Mutating a minibinder against a Flavobacteriales Aha1-like domain

The starting design was a 94-residue minibinder that laid a four-stranded sheet across helices and loops of its target, the Activator of Hsp90 ATPase homologue 1/2-like C-terminal domain-containing protein from Flavobacteriales. Nothing here was measured: the structures were computed, and every binding outcome was inferred from them.

Target: MESFEIQFTFIAPASTVFENYLDSEKHSMMTGGEAEISPNQGEGFTAWDGYIEGVNIEIVSGEYIKQEWRTSEFSSTDEDSVLELIFRSDEKGNCLLTLKHSNIPDGQGENYKKGWYDHYFHPMEAFYNSNG

Starting binder: SEEVKEALKEAKEEAKELVEEMKENGEDAAPLEAVLRTPNGEKLLIGIYILVEDGKIVLYVNIIYKHGNFKYRANKKLLEEEFEELMDEVIEEL

The binder's first strand faced target Glu25, Lys26 and Met29. Its second and third reached the helix carrying target Ala126 and Ser130, while its third and fourth covered loop residues around target Gly32 and Trp48. Each step mutated the baseline, meaning the best design so far.

The first step was Y49F, and per the model, binding moved neither up nor down. On strand 2, the binder's Tyr49 had hydrogen-bonded to the backbone of target Met29 and packed against Met29, Met30 and Phe127. Phenylalanine lost Met29 but touched Met30, Ala126 and Phe127, suggesting the hydroxyl was dispensable. The baseline kept tyrosine.

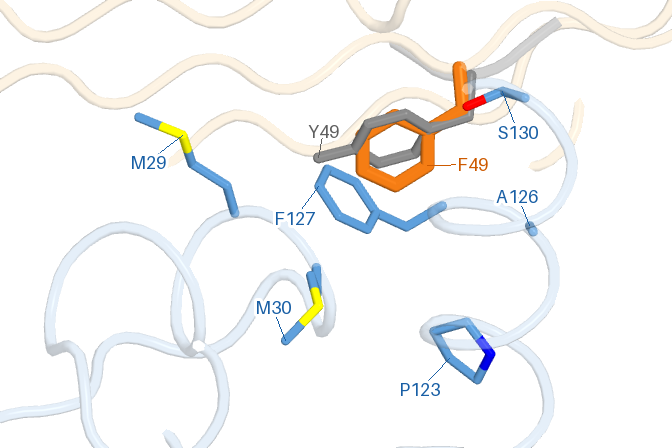
Y49F near target Met29, Met30 and Phe127, with the old side chain gray, the new one orange and target residues blue. Throughout, dashed lines are the polar contacts of just the one model drawn; the text follows the consensus of the predictions, so the two can differ.

Within the binder, A30L decreased predicted affinity. Ala30, on strand 1, had only grazed target Ser130, and the leucine variant could not be placed reliably. Leucine may have been too bulky, though the contacts did not establish that.

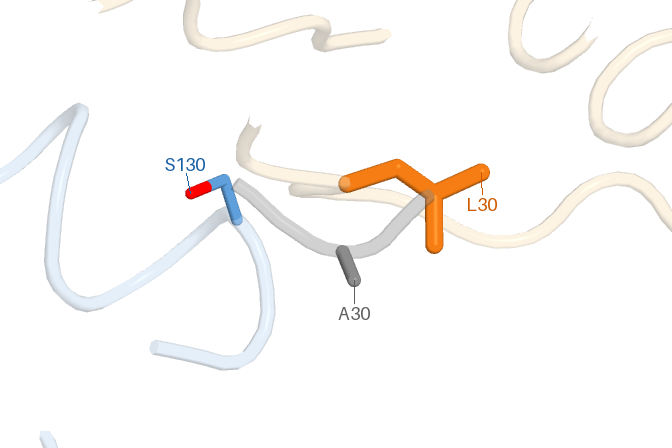
A30L, overlaid on the earlier pose, beside target Ser130.

Set against the baseline, the modelled affinity of I64A came out behind. The binder's Ile64, on strand 3, had covered target Ser28, Gly32, Gly33 and Glu34, and with alanine no dependable complex emerged. Glycines leave backbone exposed, and a methyl group probably covered too little of it.

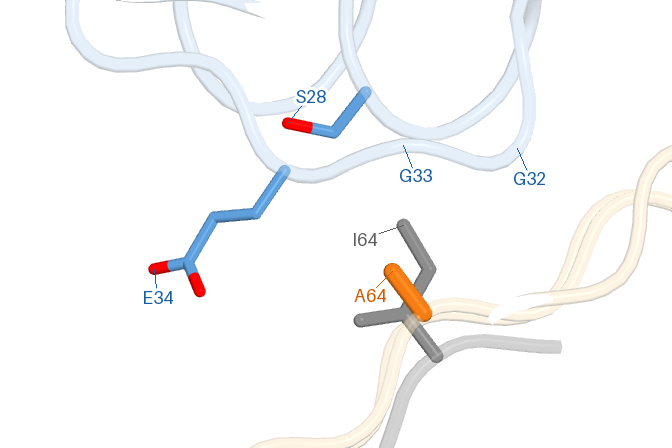
I64A with target Ser28, Gly32, Gly33 and Glu34.

For L51I, predicted affinity declined. Leu51, on the binder's second strand, had rested against target Ala126, Asn129 and Ser130, and the variant's placement was uncertain. Isoleucine is the same size but branches nearer the backbone, so shape likely mattered.

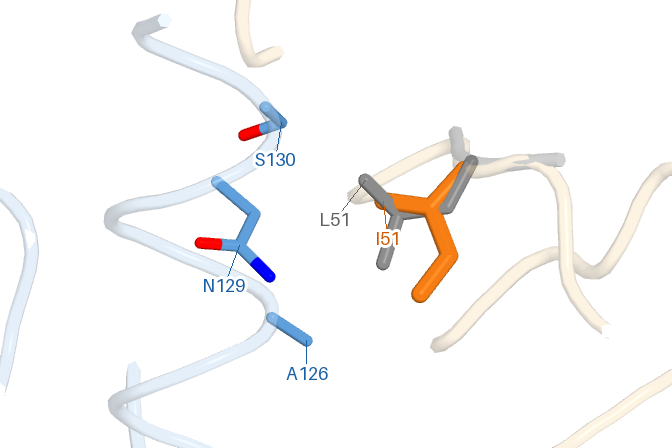
L51I with target Ala126, Asn129 and Ser130.

Introducing R37E raised computed affinity greatly. Arg37, on strand 1, had formed a salt bridge with target Glu25, whereas glutamate made no lasting contact. Elsewhere, binder Ala29 and Tyr49 gained packing on target Ser130, and binder Leu45 on target Met29. Binder Pro31 left target Phe127, and binder Lys43 lost its salt bridge to target Glu34. The sheet may have settled into a better position, but the contacts did not explain so large a gain. R37E joined the baseline.

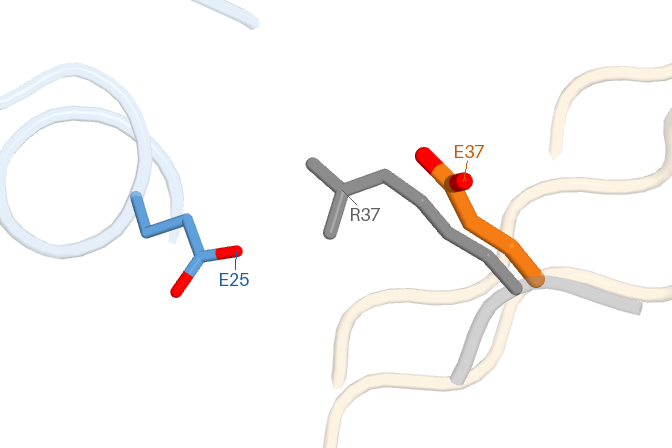
R37E beside target Glu25.

After L45I, Y49W and I64A together, modelled binding moved sharply downward. Binder Leu45 had touched target Met29, Tyr49 had bridged the two target helices, and Ile64 had covered the glycine loop. The variant had no trustworthy pose. I64A had already hurt alone, so the other mutations could not be judged.

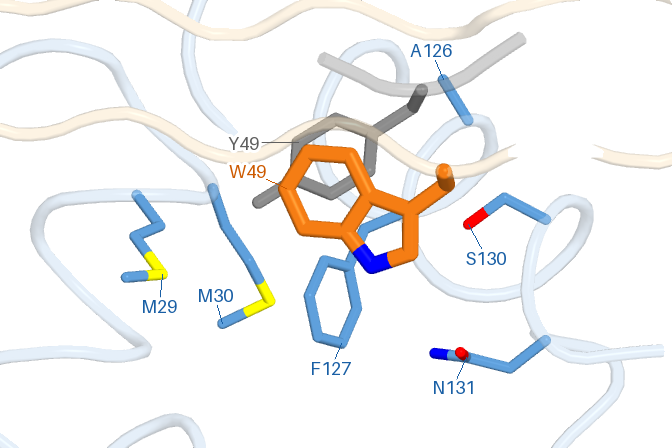
Y49W with target Met29, Met30, Phe127 and Ser130.

The combination of L45M, R73N and N75R decreased expected affinity. Binder Met45 shifted from target Met29 to Ser28 and Glu34. On strand 4, Asn73 traded arginine's packing on target Trp48 and salt bridge to Asp49 for a hydrogen bond to Asp49. Arg75 kept the hydrogen bond to the target's Gly32 backbone and added packing on Trp48. Binder Pro31 regained target Phe127, but Ala29 and Tyr49 lost target Ser130. No single mutation could be blamed.

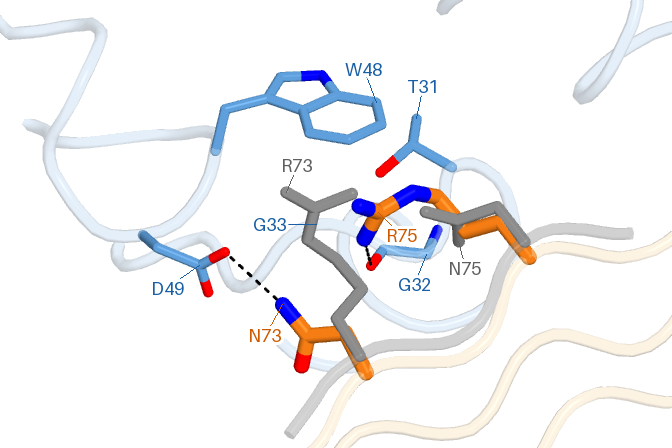
N75R and R73N near target Gly32, Trp48 and Asp49.

The predicted affinity of V61L came out far behind the baseline. Neither valine nor leucine at this strand 3 position held any contact with the target, yet binder Tyr49 lost its hydrogen bond and packing at target Met29 and Met30. Neighbors in a strand point opposite ways, so the larger side chain may have disturbed the binder's core behind the interface.

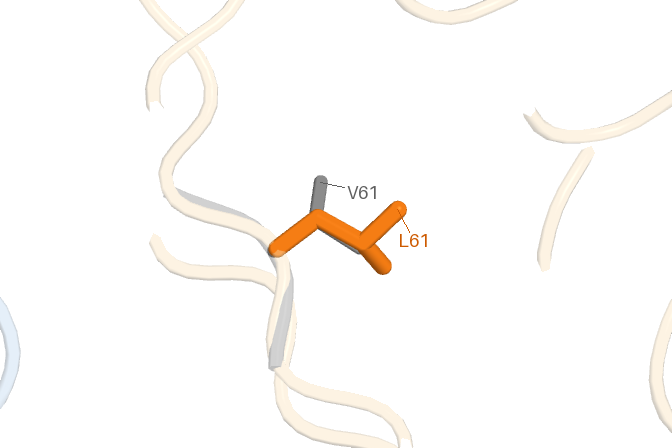
V61L, with no target residue near enough to draw.

For I64Q, computed affinity declined steeply. The binder's isoleucine had lain over target Ser28 and Gly32 through Glu34, and glutamine gave no reliable arrangement. Taken with alanine, this suggested that the site needed nonpolar bulk, which a flexible polar chain could not supply.

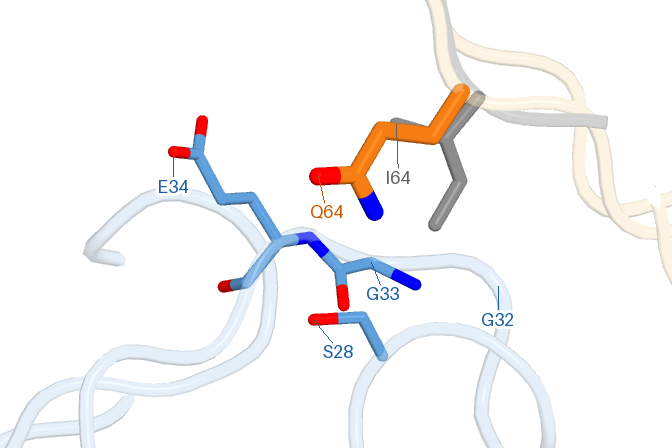
I64Q with target Ser28, Gly32, Gly33 and Glu34.

Introducing Y49H lowered predicted affinity substantially. Binder Tyr49 had sat among target Met29, Met30, Phe127 and Ser130, and the histidine variant could not be positioned with confidence. Since phenylalanine had been tolerated, the smaller, more polar ring probably suited this greasy patch poorly.

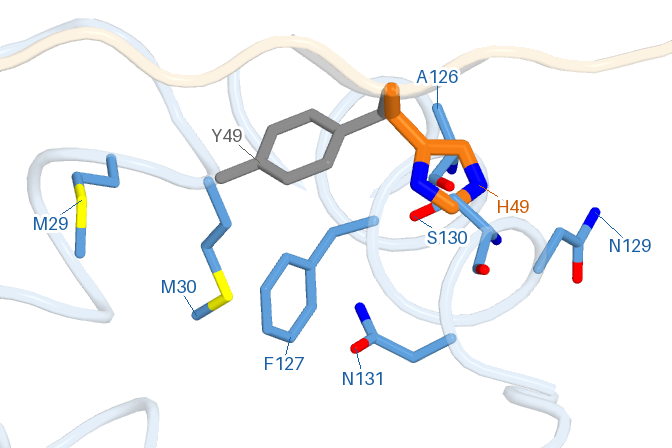
Y49H, overlaid on the earlier pose, near target Met29, Met30 and Phe127.

With E33M, binding moved far downward in the model. Glu33, on the binder's first strand, had paired with target Lys26 while packing on Met29. Methionine offered similar reach without the charge and yielded no convincing complex, pointing to the salt bridge as important.

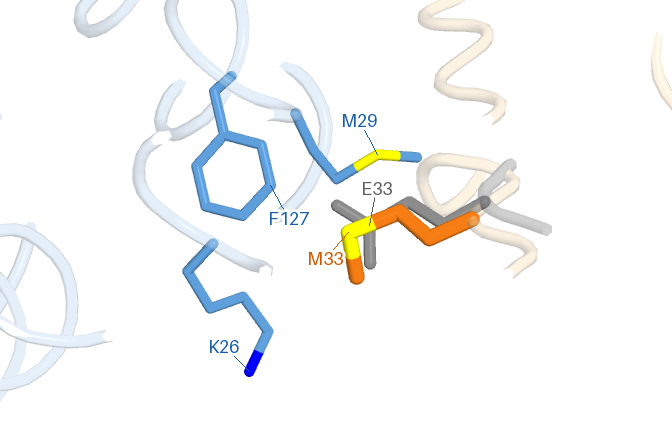
E33M with target Lys26, Met29 and Phe127.

Together, E33A, K66Q and K71R greatly decreased predicted affinity, leaving the pose uncertain. They removed the charges that had paired binder Glu33 with target Lys26 and binder Lys66 with target Glu34, and altered Lys71, which had only brushed target Asp49. Losing the salt bridges was a plausible cause, but the effects could not be separated.

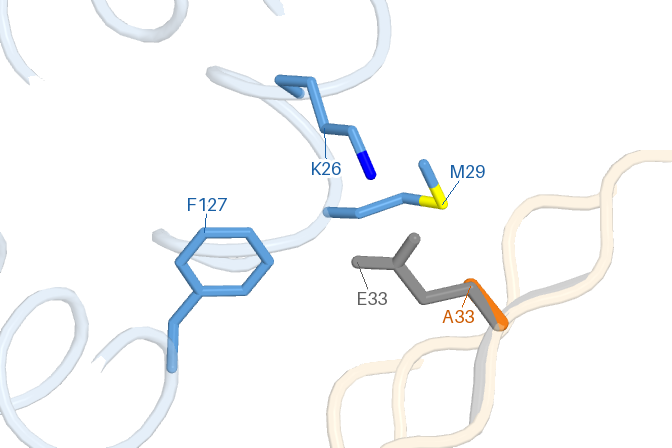
E33A, overlaid on the earlier pose, with target Lys26, Met29 and Phe127.

The variant carrying P31R, Y49M and I64F came out far behind in modelled affinity. Binder Arg31 kept proline's contacts with target Ser130 and Asn131 and added packing and a backbone hydrogen bond at Phe127. However, binder Met49 no longer reached target Met29 or Met30, and Phe64 touched only target Glu34. Binder Val35 and Leu45 also left target Met29. The thinner coverage there probably outweighed the gains, whichever mutation caused it.

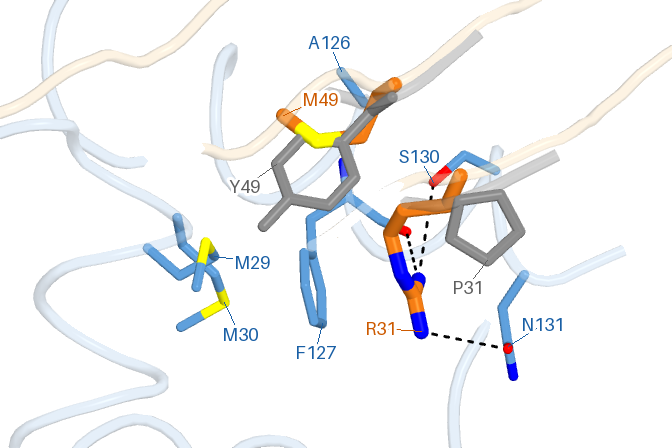
Y49M and P31R near target Met29, Phe127, Ser130 and Asn131.

For E33L, expected affinity fell a long way. Leucine could not replace the binder glutamate's salt bridge to target Lys26, and no credible pose was found. As with methionine, a hydrophobic side chain beside target Met29 apparently did not compensate.

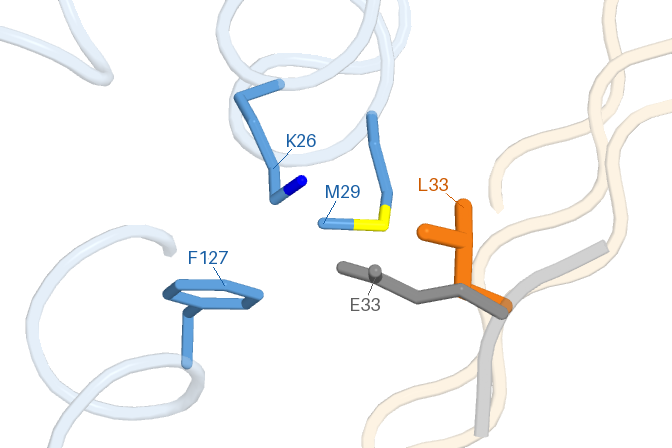
E33L with target Lys26, Met29 and Phe127.

Introducing P31A, Y60W and R73S raised predicted affinity. On strand 3, binder Tyr60 had touched only target Ala126, while the larger tryptophan also spread over His122 and Pro123. Binder Ala31 kept target Ser130 but lost Asn131, and Ser73 gave up arginine's hold on target Trp48 and Asp49. Binder Tyr49 lost target Met29 and Met30, as it had with V61L, so that loss alone was unlikely to explain the earlier drop. Tryptophan's wider packing was a plausible source of the gain, but it was never tested alone. All three mutations entered the baseline.

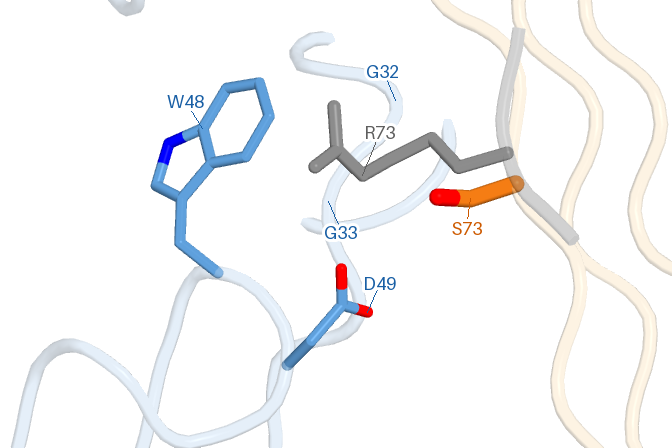
R73S near target Gly32, Trp48 and Asp49.

After A30R, V35I and L51A, modelled binding moved steeply downward. Binder Arg30, like alanine, only skimmed target Ser130, while Ile35 gained packing on target Met29 and Tyr49 on target Ala126. Binder Ala51 lost all of leucine's contacts with target Ala126, Asn129 and Ser130. That gap was a likely contributor, although the step did not isolate it.

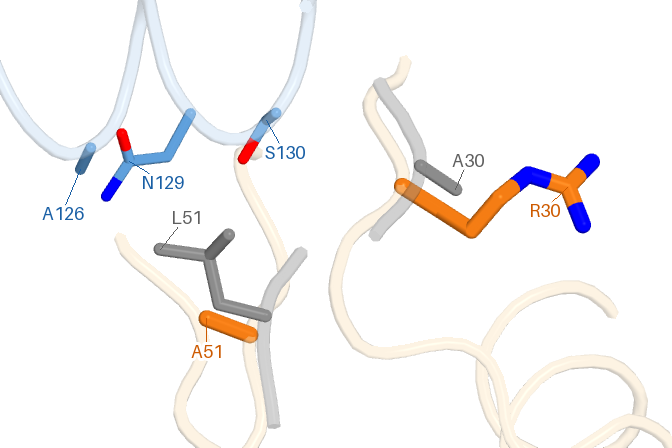
L51A and A30R near target Ala126, Asn129 and Ser130.

The best design overall carried P31A, R37E, Y60W and R73S. It was predicted to bind far better than the start, with a confidently modelled interface.

Final binder: SEEVKEALKEAKEEAKELVEEMKENGEDAAALEAVLETPNGEKLLIGIYILVEDGKIVLWVNIIYKHGNFKYSANKKLLEEEFEELMDEVIEEL

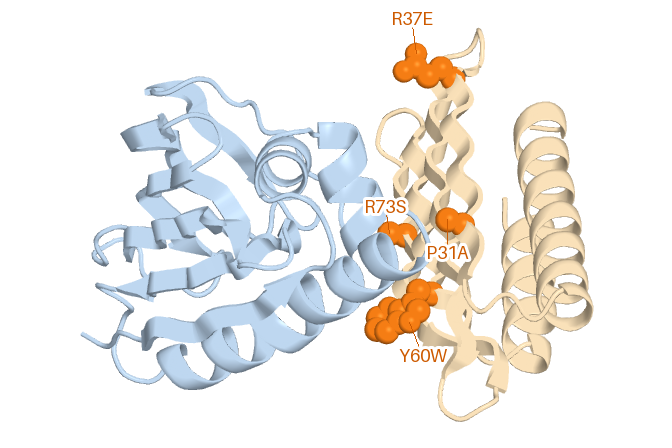
The final complex, with the target pale blue, the binder pale orange and side chains that differ from the start as orange spheres.

For this target, the predictions favored a binder with glutamate at 33 facing target Lys26, tyrosine or phenylalanine at 49 against target Phe127, leucine at 51 on the same helix, and isoleucine at 64 over the glycine loop. They preferred glutamate to arginine at 37 and, as a set, Ala31, Trp60 and Ser73. The final interface also used binder Leu45 on target Met29, Asn62 hydrogen-bonding to the target's Met29 and Met30 backbone, Asn75 on target Gly32 and Trp48, and Lys66 and Lys71 pairing with target Glu34, though none was tested singly. The predictions argued against uncharged side chains at binder position 33, histidine at 49, isoleucine at 51, small or polar ones at 64, and extra bulk at 30 or 61.